# Nanobody variants against a Haloarcula DUF7344 domain-containing protein

Target, a DUF7344 domain-containing protein from Haloarcula: MNQHEQPAKTPQLSSEQLDTLLRALAAEPRRMIYTYLAEHDSATIAELTDVVVGWTKARGRATDACNWDETRTALHHRHLPVLAAAGIVSYDADQQTATLVSLPPSTAEVLATILELDGETDHGD

Starting nanobody, numbered sequentially along the chain: QLQLVESGGGLVQAGGSMRLSCAASRNVGDYIMGWHRQAPGKQRELVAKIFFRFTDYADSVKGRFTISRDNTKNTVYLQMNSLKVEDTAVYYCAAFDYRTKEFYWGQGTQVTVSS

All structures and outcomes here were computed from a structural model and, though plausible, have not been verified by measurement.

## Phenylalanine 54 to tyrosine

The first candidate changed phenylalanine 54 to tyrosine in the binder's CDR2, where the ring lay against target Arg31, Met32 and Trp55. Predicted binding was greatly reduced. The variant could not be placed reliably on the target, so no contacts explained the cost of one added hydroxyl.

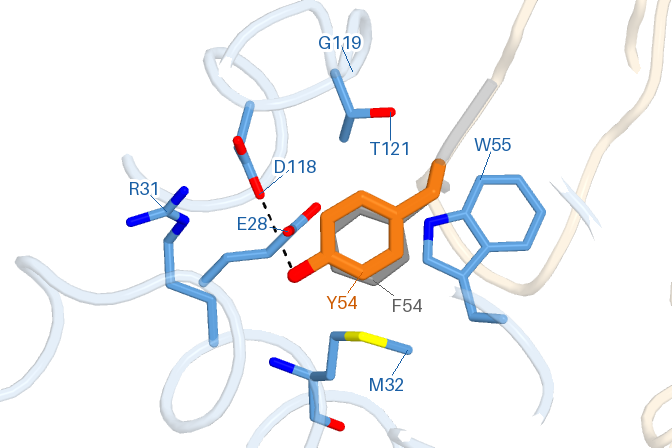
Phenylalanine 54 to tyrosine, with the old side chain gray, the new one orange and target residues, including Arg31, Met32 and Trp55, blue. The close-ups each come from a single predicted structure, whose polar contacts are dashed; the description keeps to bonds found in a majority of the models.

## Isoleucine 32 to leucine

In CDR1, replacing isoleucine 32 with leucine altered a side chain nestled against target Gly54, Trp55 and Ala58. Predicted affinity decreased sharply, and no trustworthy complex emerged. The two residues are isomers, so the position of the branch probably mattered.

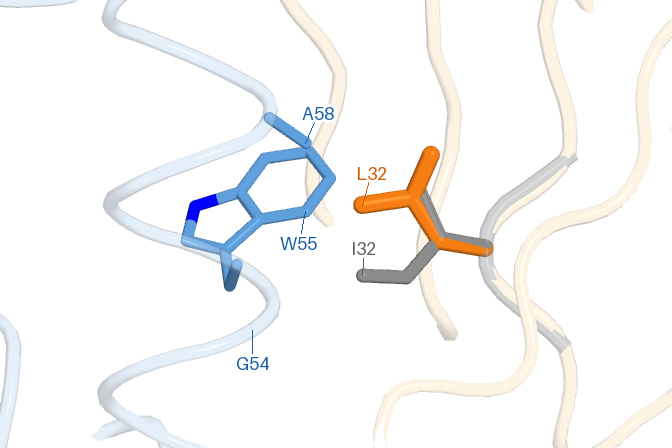
Isoleucine 32 to leucine, superimposed on the earlier pose beside target Gly54, Trp55 and Ala58.

## Alanine 58 to serine

The binder's own alanine 58, a CDR2 residue without a lasting target contact, was changed to serine. Predicted binding was essentially unchanged, and the starting design was retained. Serine found no partner either, presumably why it made little difference.

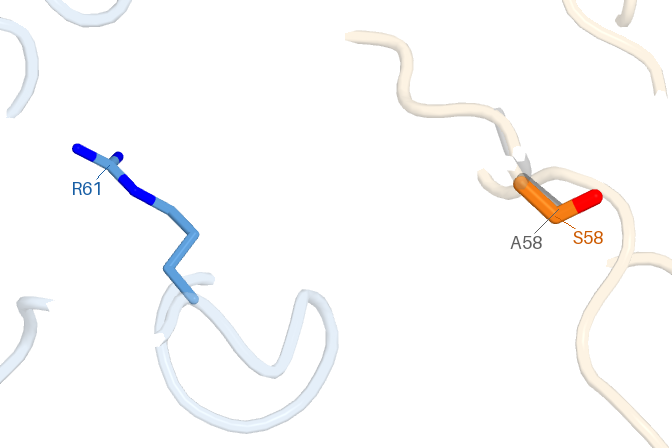
Binder alanine 58 to serine, shown with target Arg61.

## Aspartate 56 to leucine

Changing aspartate 56 to leucine replaced a CDR2 residue that touched target Trp55 and formed a salt bridge with target Arg59. This candidate was expected to be a much weaker binder, and its placement was uncertain. A branched hydrocarbon may have been poorly suited to these partly charged surroundings.

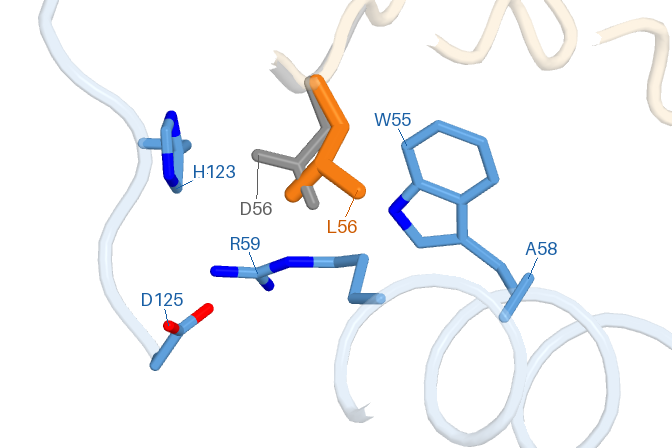
Aspartate 56 to leucine, overlaid on the earlier pose near target Trp55, Ala58 and Arg59.

## Phenylalanine 96 to tyrosine

In CDR3, phenylalanine 96, which only grazed target Gly54, was changed to tyrosine. Predicted binding improved, making this the best design so far. Tyr96 lay against target Gly54, Lys57 and Ala58, although binder Phe51 lost contact with target Met32. Glycine and alanine leave room on a helix surface, and fuller coverage of that patch probably supplied the gain.

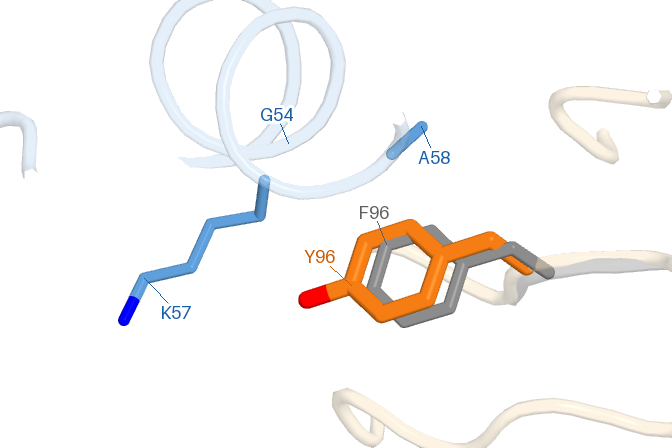
Phenylalanine 96 to tyrosine, with target Gly54, Lys57 and Ala58.

## Aspartate 56 to leucine and tyrosine 98 to phenylalanine

This candidate combined aspartate 56 to leucine with tyrosine 98 to phenylalanine in CDR3. The aspartate had paired with target Arg59, while the tyrosine hydrogen-bonded to target Tyr36 and rested against target Asp50 and Val51. Predicted binding was far weaker, with no dependable binding geometry. Leu56 had already been damaging alone and could have accounted for this, leaving the effect of Phe98 unknown.

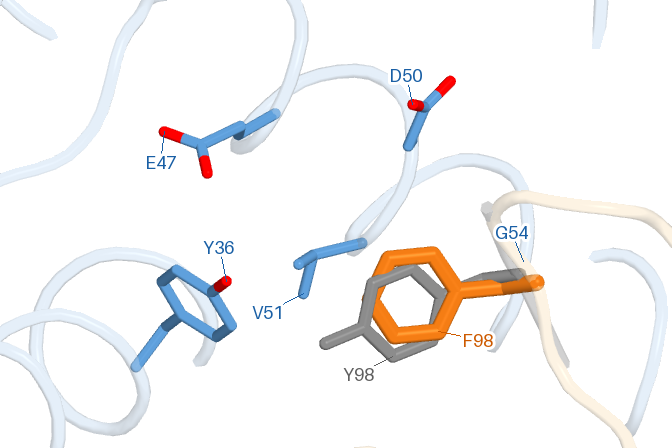
Tyrosine 98 to phenylalanine, with target Tyr36, Asp50 and Val51.

## Tyrosine 96 to serine

Next came tyrosine 96 to serine, where the binder's ring covered target Gly54, Lys57 and Ala58. Predicted affinity decreased steeply. Serine made no persistent contact, and binder Ile32 lost its contact with target Gly54. The short side chain apparently could not reach the helix.

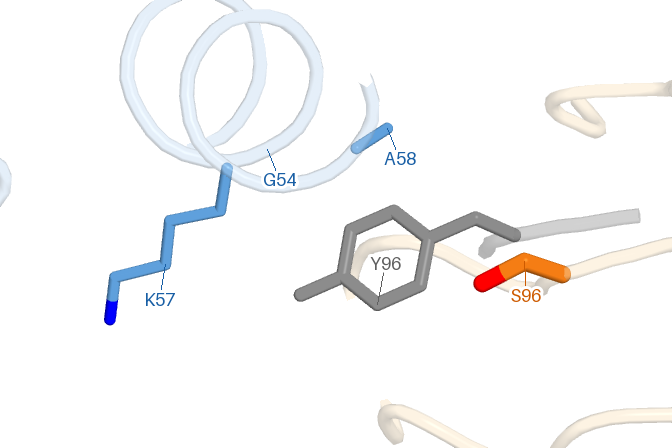
Tyrosine 96 to serine, beside target Gly54, Lys57 and Ala58.

## Phenylalanine 52 to histidine

Phenylalanine 52 of CDR2, lying across target Thr35, Tyr36 and Glu39, was changed to histidine. Predicted binding stayed about the same, so phenylalanine was kept. Histidine still met target Thr35 and hydrogen-bonded to Glu39 but no longer leaned on Tyr36, suggesting an even trade of packing for a polar bond.

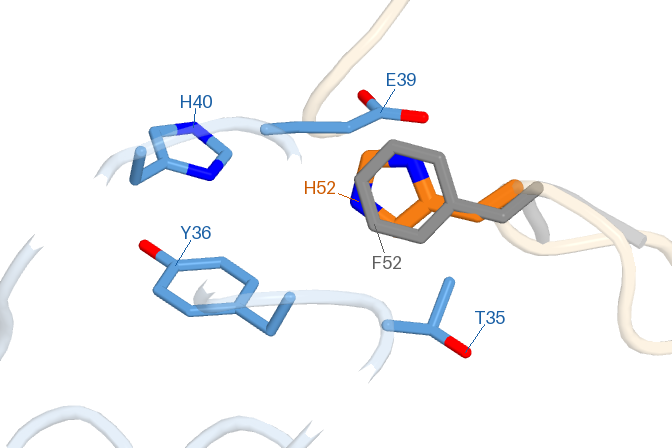
Phenylalanine 52 to histidine, with target Thr35, Tyr36, Glu39 and His40.

## Isoleucine 50 to serine and phenylalanine 51 to leucine

Two CDR2 replacements came together, isoleucine 50 to serine and phenylalanine 51 to leucine. The isoleucine had brushed target Trp55, and the phenylalanine sat against target Val51 and Trp55. Predicted binding was stronger, and both joined Tyr96 in the best design so far.

Ser50 remained peripheral, and Leu51 kept only the tryptophan contact. Elsewhere, binder Tyr57 reached target His123, and binder Tyr98 exchanged its hydrogen bond to target Tyr36 for packing. The loops may have settled differently, but neither replacement could be credited separately.

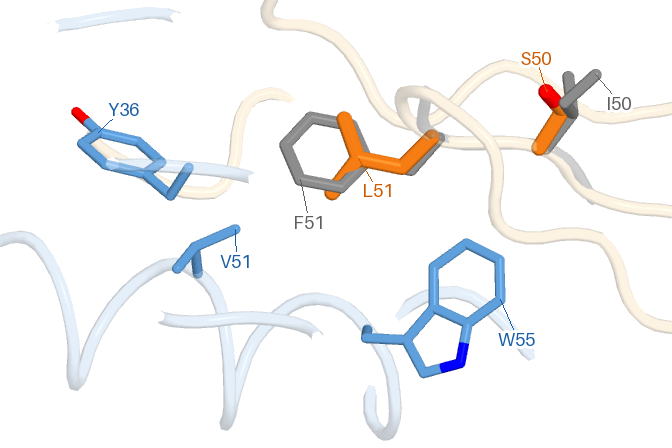
Isoleucine 50 to serine and phenylalanine 51 to leucine, with target Tyr36, Val51 and Trp55.

## Leucine 51 to histidine and phenylalanine 103 to tyrosine

Leucine 51 to histidine was paired with phenylalanine 103 to tyrosine in CDR3. The leucine had rested on target Trp55, while the phenylalanine skimmed target Lys57 and Ala58. Predicted binding was severely reduced.

His51 still met the tryptophan, and Tyr103 contacted target Ala58 and Gly60 while hydrogen-bonding to the target backbone at Arg59 and Gly60. However, binder Asp30 lost its bond to target His40. Burying a polar histidine may have been costly, though the two effects were not separated.

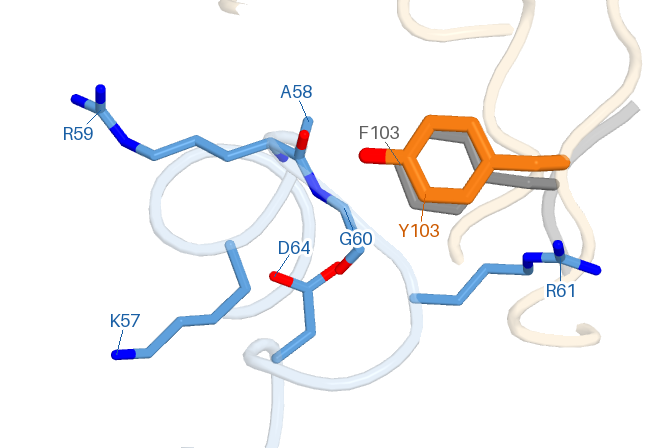
Phenylalanine 103 to tyrosine, with target Lys57, Ala58, Arg59 and Gly60.

## Isoleucine 32 to valine

Binder isoleucine 32, still against target Gly54, Trp55 and Ala58, was changed to valine. Predicted affinity decreased. Valine held target Trp55 and Ala58 but lost Gly54. Together with the leucine result, this suggested that the site preferred both isoleucine's length and its branch near the backbone.

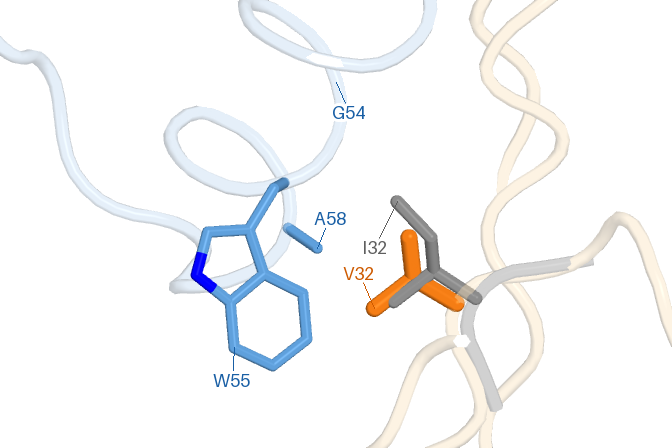
Isoleucine 32 to valine, beside target Gly54, Trp55 and Ala58.

## Tyrosine 96 to leucine

Tyrosine 96 to leucine replaced a binder ring that at this stage rested on target Gly54 and Ala58. The candidate was expected to be a weaker binder. Leucine made only glancing contact with both, so it probably covered the patch better than serine but less well than a flat ring.

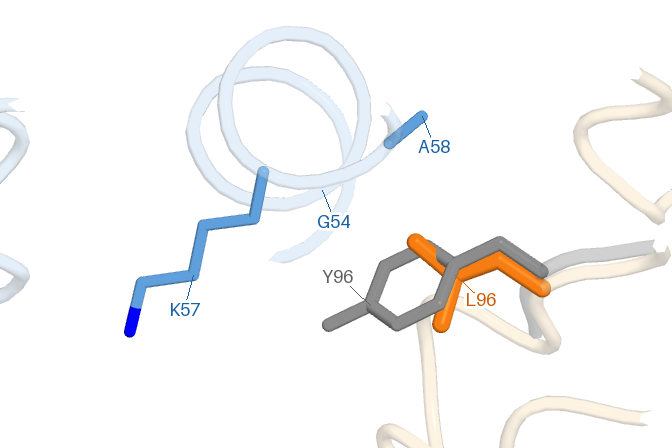
Tyrosine 96 to leucine, with target Gly54, Lys57 and Ala58.

## Threonine 55 to alanine and aspartate 56 to glycine

In CDR2, threonine 55 to alanine accompanied aspartate 56 to glycine. The threonine had lightly touched target Trp55 and Gly119, and the aspartate had paired with target Arg59. Predicted binding was roughly unchanged, and neither was adopted.

Both new residues made only faint contacts, while binder Lys49 gained a salt bridge to target Asp122. The original bridge thus seemed dispensable or replaceable, implying that the earlier trouble at position 56 owed something to leucine itself.

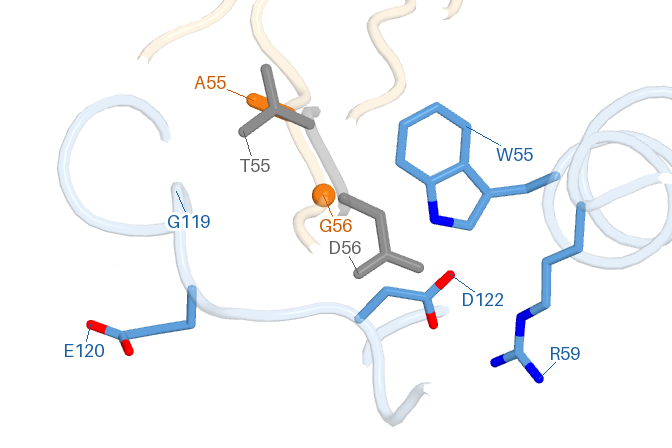
Threonine 55 to alanine and aspartate 56 to glycine, with target Trp55, Arg59, Gly119, Glu120 and Asp122.

## Phenylalanine 54 to tyrosine, alongside Ser50, Leu51 and Tyr96

Phenylalanine 54 to tyrosine was tried on the best design so far, where the ring contacted target Arg31, Met32, Thr35 and Trp55. Predicted affinity increased, and the replacement was carried forward.

Tyr54 kept those contacts, hydrogen-bonded to target Arg31 and reached target Leu115. Binder Phe52 also gained target His40, and binder Phe103 gained target Gly60. The same replacement had been very harmful in the starting design, so the intervening changes may have positioned the ring where its hydroxyl could be used.

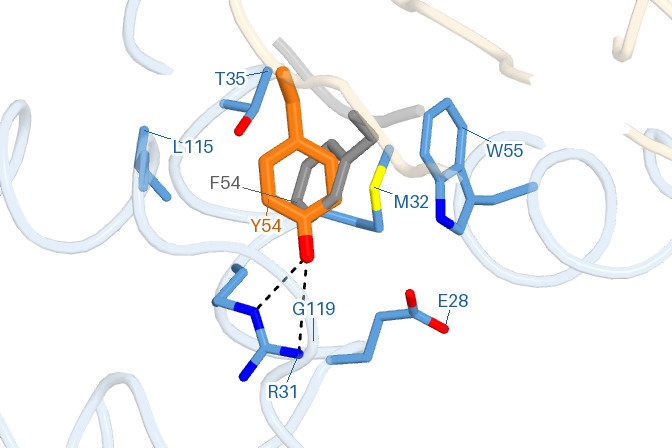
Phenylalanine 54 to tyrosine, among target Arg31, Met32, Thr35, Trp55 and Leu115.

## Glycine 29 to threonine

Glycine 29 in CDR1, which had no regular partner on the target, was changed to threonine. Predicted binding held level, and glycine stayed. Threonine just grazed target Glu39, probably too lightly to matter.

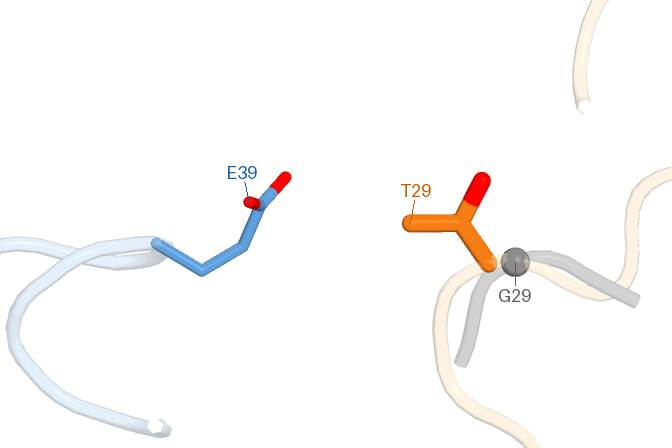
Glycine 29 to threonine, near target Glu39.

## Phenylalanine 103 to arginine

Binder phenylalanine 103, by now seated against target Lys57, Ala58 and Gly60, was changed to arginine. Predicted binding was much weaker. Arginine found no stable contact, and although binder Arg99 gained bonds to target Tyr36 and Glu47, binder Phe52 lost target Glu39 and His40. Lost ring packing and a positive charge near target Lys57 and Arg59 were plausible causes.

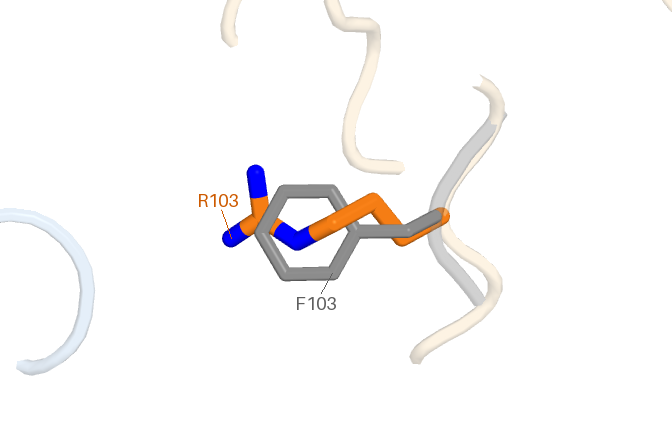
Phenylalanine 103 to arginine, with the old binder superimposed on the new pose and no target residue near enough to draw.

## Arginine 99 to lysine

Arginine 99 to lysine altered a CDR3 residue that had no sustained target contact in the best design so far. Predicted affinity scarcely moved, and arginine remained. Lysine was likewise unengaged and carried the same charge, which probably explained the tolerance.

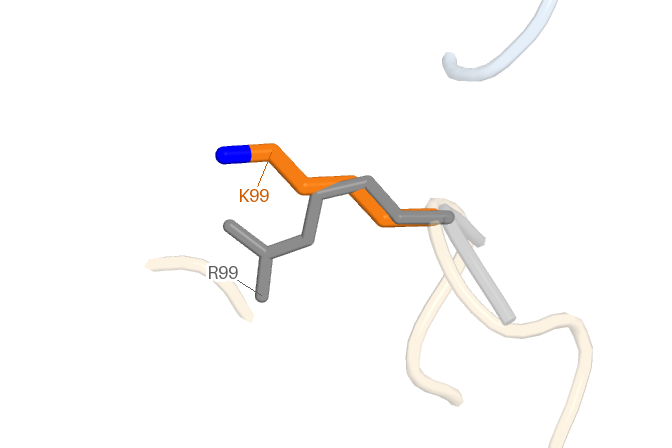
Arginine 99 to lysine, with no target residue close enough to show.

## Tyrosine 54 to arginine

Binder tyrosine 54, hydrogen-bonded to target Arg31 and touching target Met32, Thr35, Trp55 and Leu115, was changed to arginine. Predicted binding was about unchanged, so tyrosine stayed. Arginine preserved much of the packing and formed salt bridges with target Glu28 and Asp118. Repulsion from target Arg31 and loss of the hydrogen bond may have offset those gains.

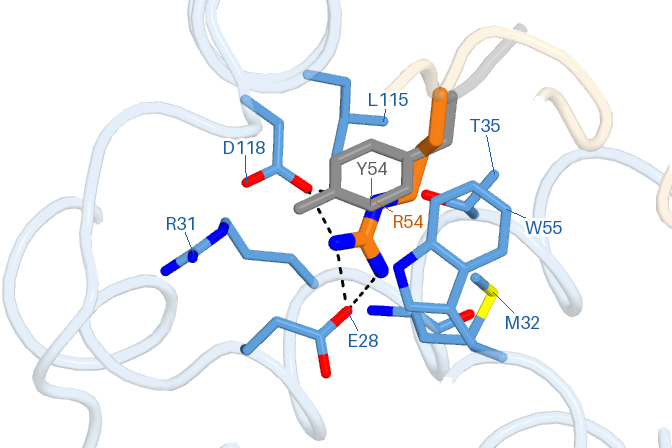
Tyrosine 54 to arginine, with target Glu28, Arg31, Met32, Trp55 and Asp118.

## Aspartate 30 to leucine and tyrosine 54 to leucine

This candidate changed aspartate 30 to leucine in CDR1 and tyrosine 54 to leucine in CDR2. The old residues had hydrogen-bonded to target His40 and Arg31, respectively. Predicted affinity decreased greatly. Leu30 hardly reached the histidine, while Leu54 kept target Met32, Thr35 and Trp55 but lost Arg31 and Leu115. Removing both polar interactions probably hurt, though each replacement's share was unknown.

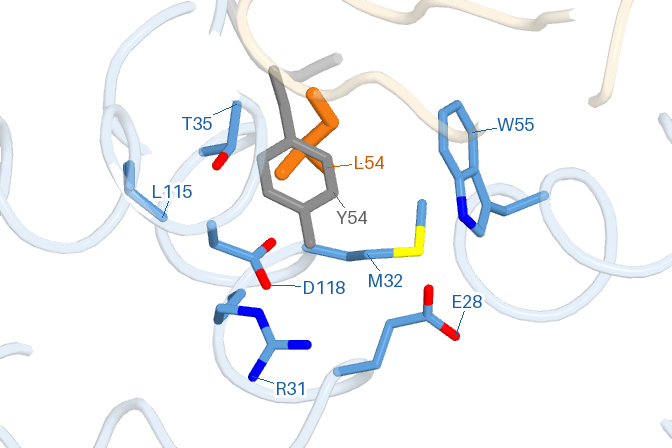
Tyrosine 54 to leucine, among target Arg31, Met32, Thr35, Trp55 and Leu115.

## The best design and what the predictions favored

The best design overall combined isoleucine 50 to serine, phenylalanine 51 to leucine, phenylalanine 54 to tyrosine and phenylalanine 96 to tyrosine. Its interface was modelled with confidence, and it was expected to be a much stronger binder than the start.

Final sequence: QLQLVESGGGLVQAGGSMRLSCAASRNVGDYIMGWHRQAPGKQRELVAKSLFRYTDYADSVKGRFTISRDNTKNTVYLQMNSLKVEDTAVYYCAAYDYRTKEFYWGQGTQVTVSS

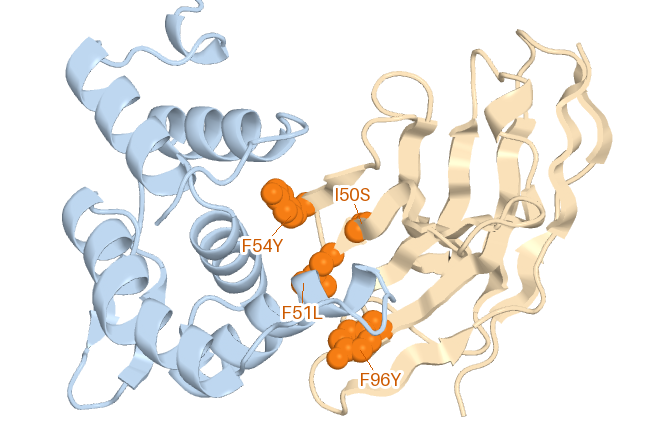
The whole final complex, with the target pale blue, the binder pale orange and side chains that differ from the start as orange spheres.

The predictions favored close coverage of the target helix around Gly54, Trp55, Lys57 and Ala58. On the binder, this meant isoleucine at 32, tyrosine at 96 and phenylalanine at 103, with Lys49 and Leu51 also against the tryptophan. Leu51 was favored as a pair with Ser50.

Toward the target surface from Arg31 to His40, they favored packing combined with polar bonds. Binder position 54 suited tyrosine, or about equally arginine, once the other replacements were present, and position 52 accepted phenylalanine or histidine. Binder Asp30 bonded to target His40, binder Tyr98 lay against target Tyr36, Asp50 and Val51, and binder Arg53 paired with target Glu116, although none of these was varied alone.

The predictions argued against leucine or valine at binder position 32, leucine at 56, serine or leucine at 96, and arginine at 103. His51 with Tyr103, and Leu30 with Leu54, were disfavored as pairs. Modest changes at the largely unengaged binder positions 29, 58 and 99 offered no predicted gain.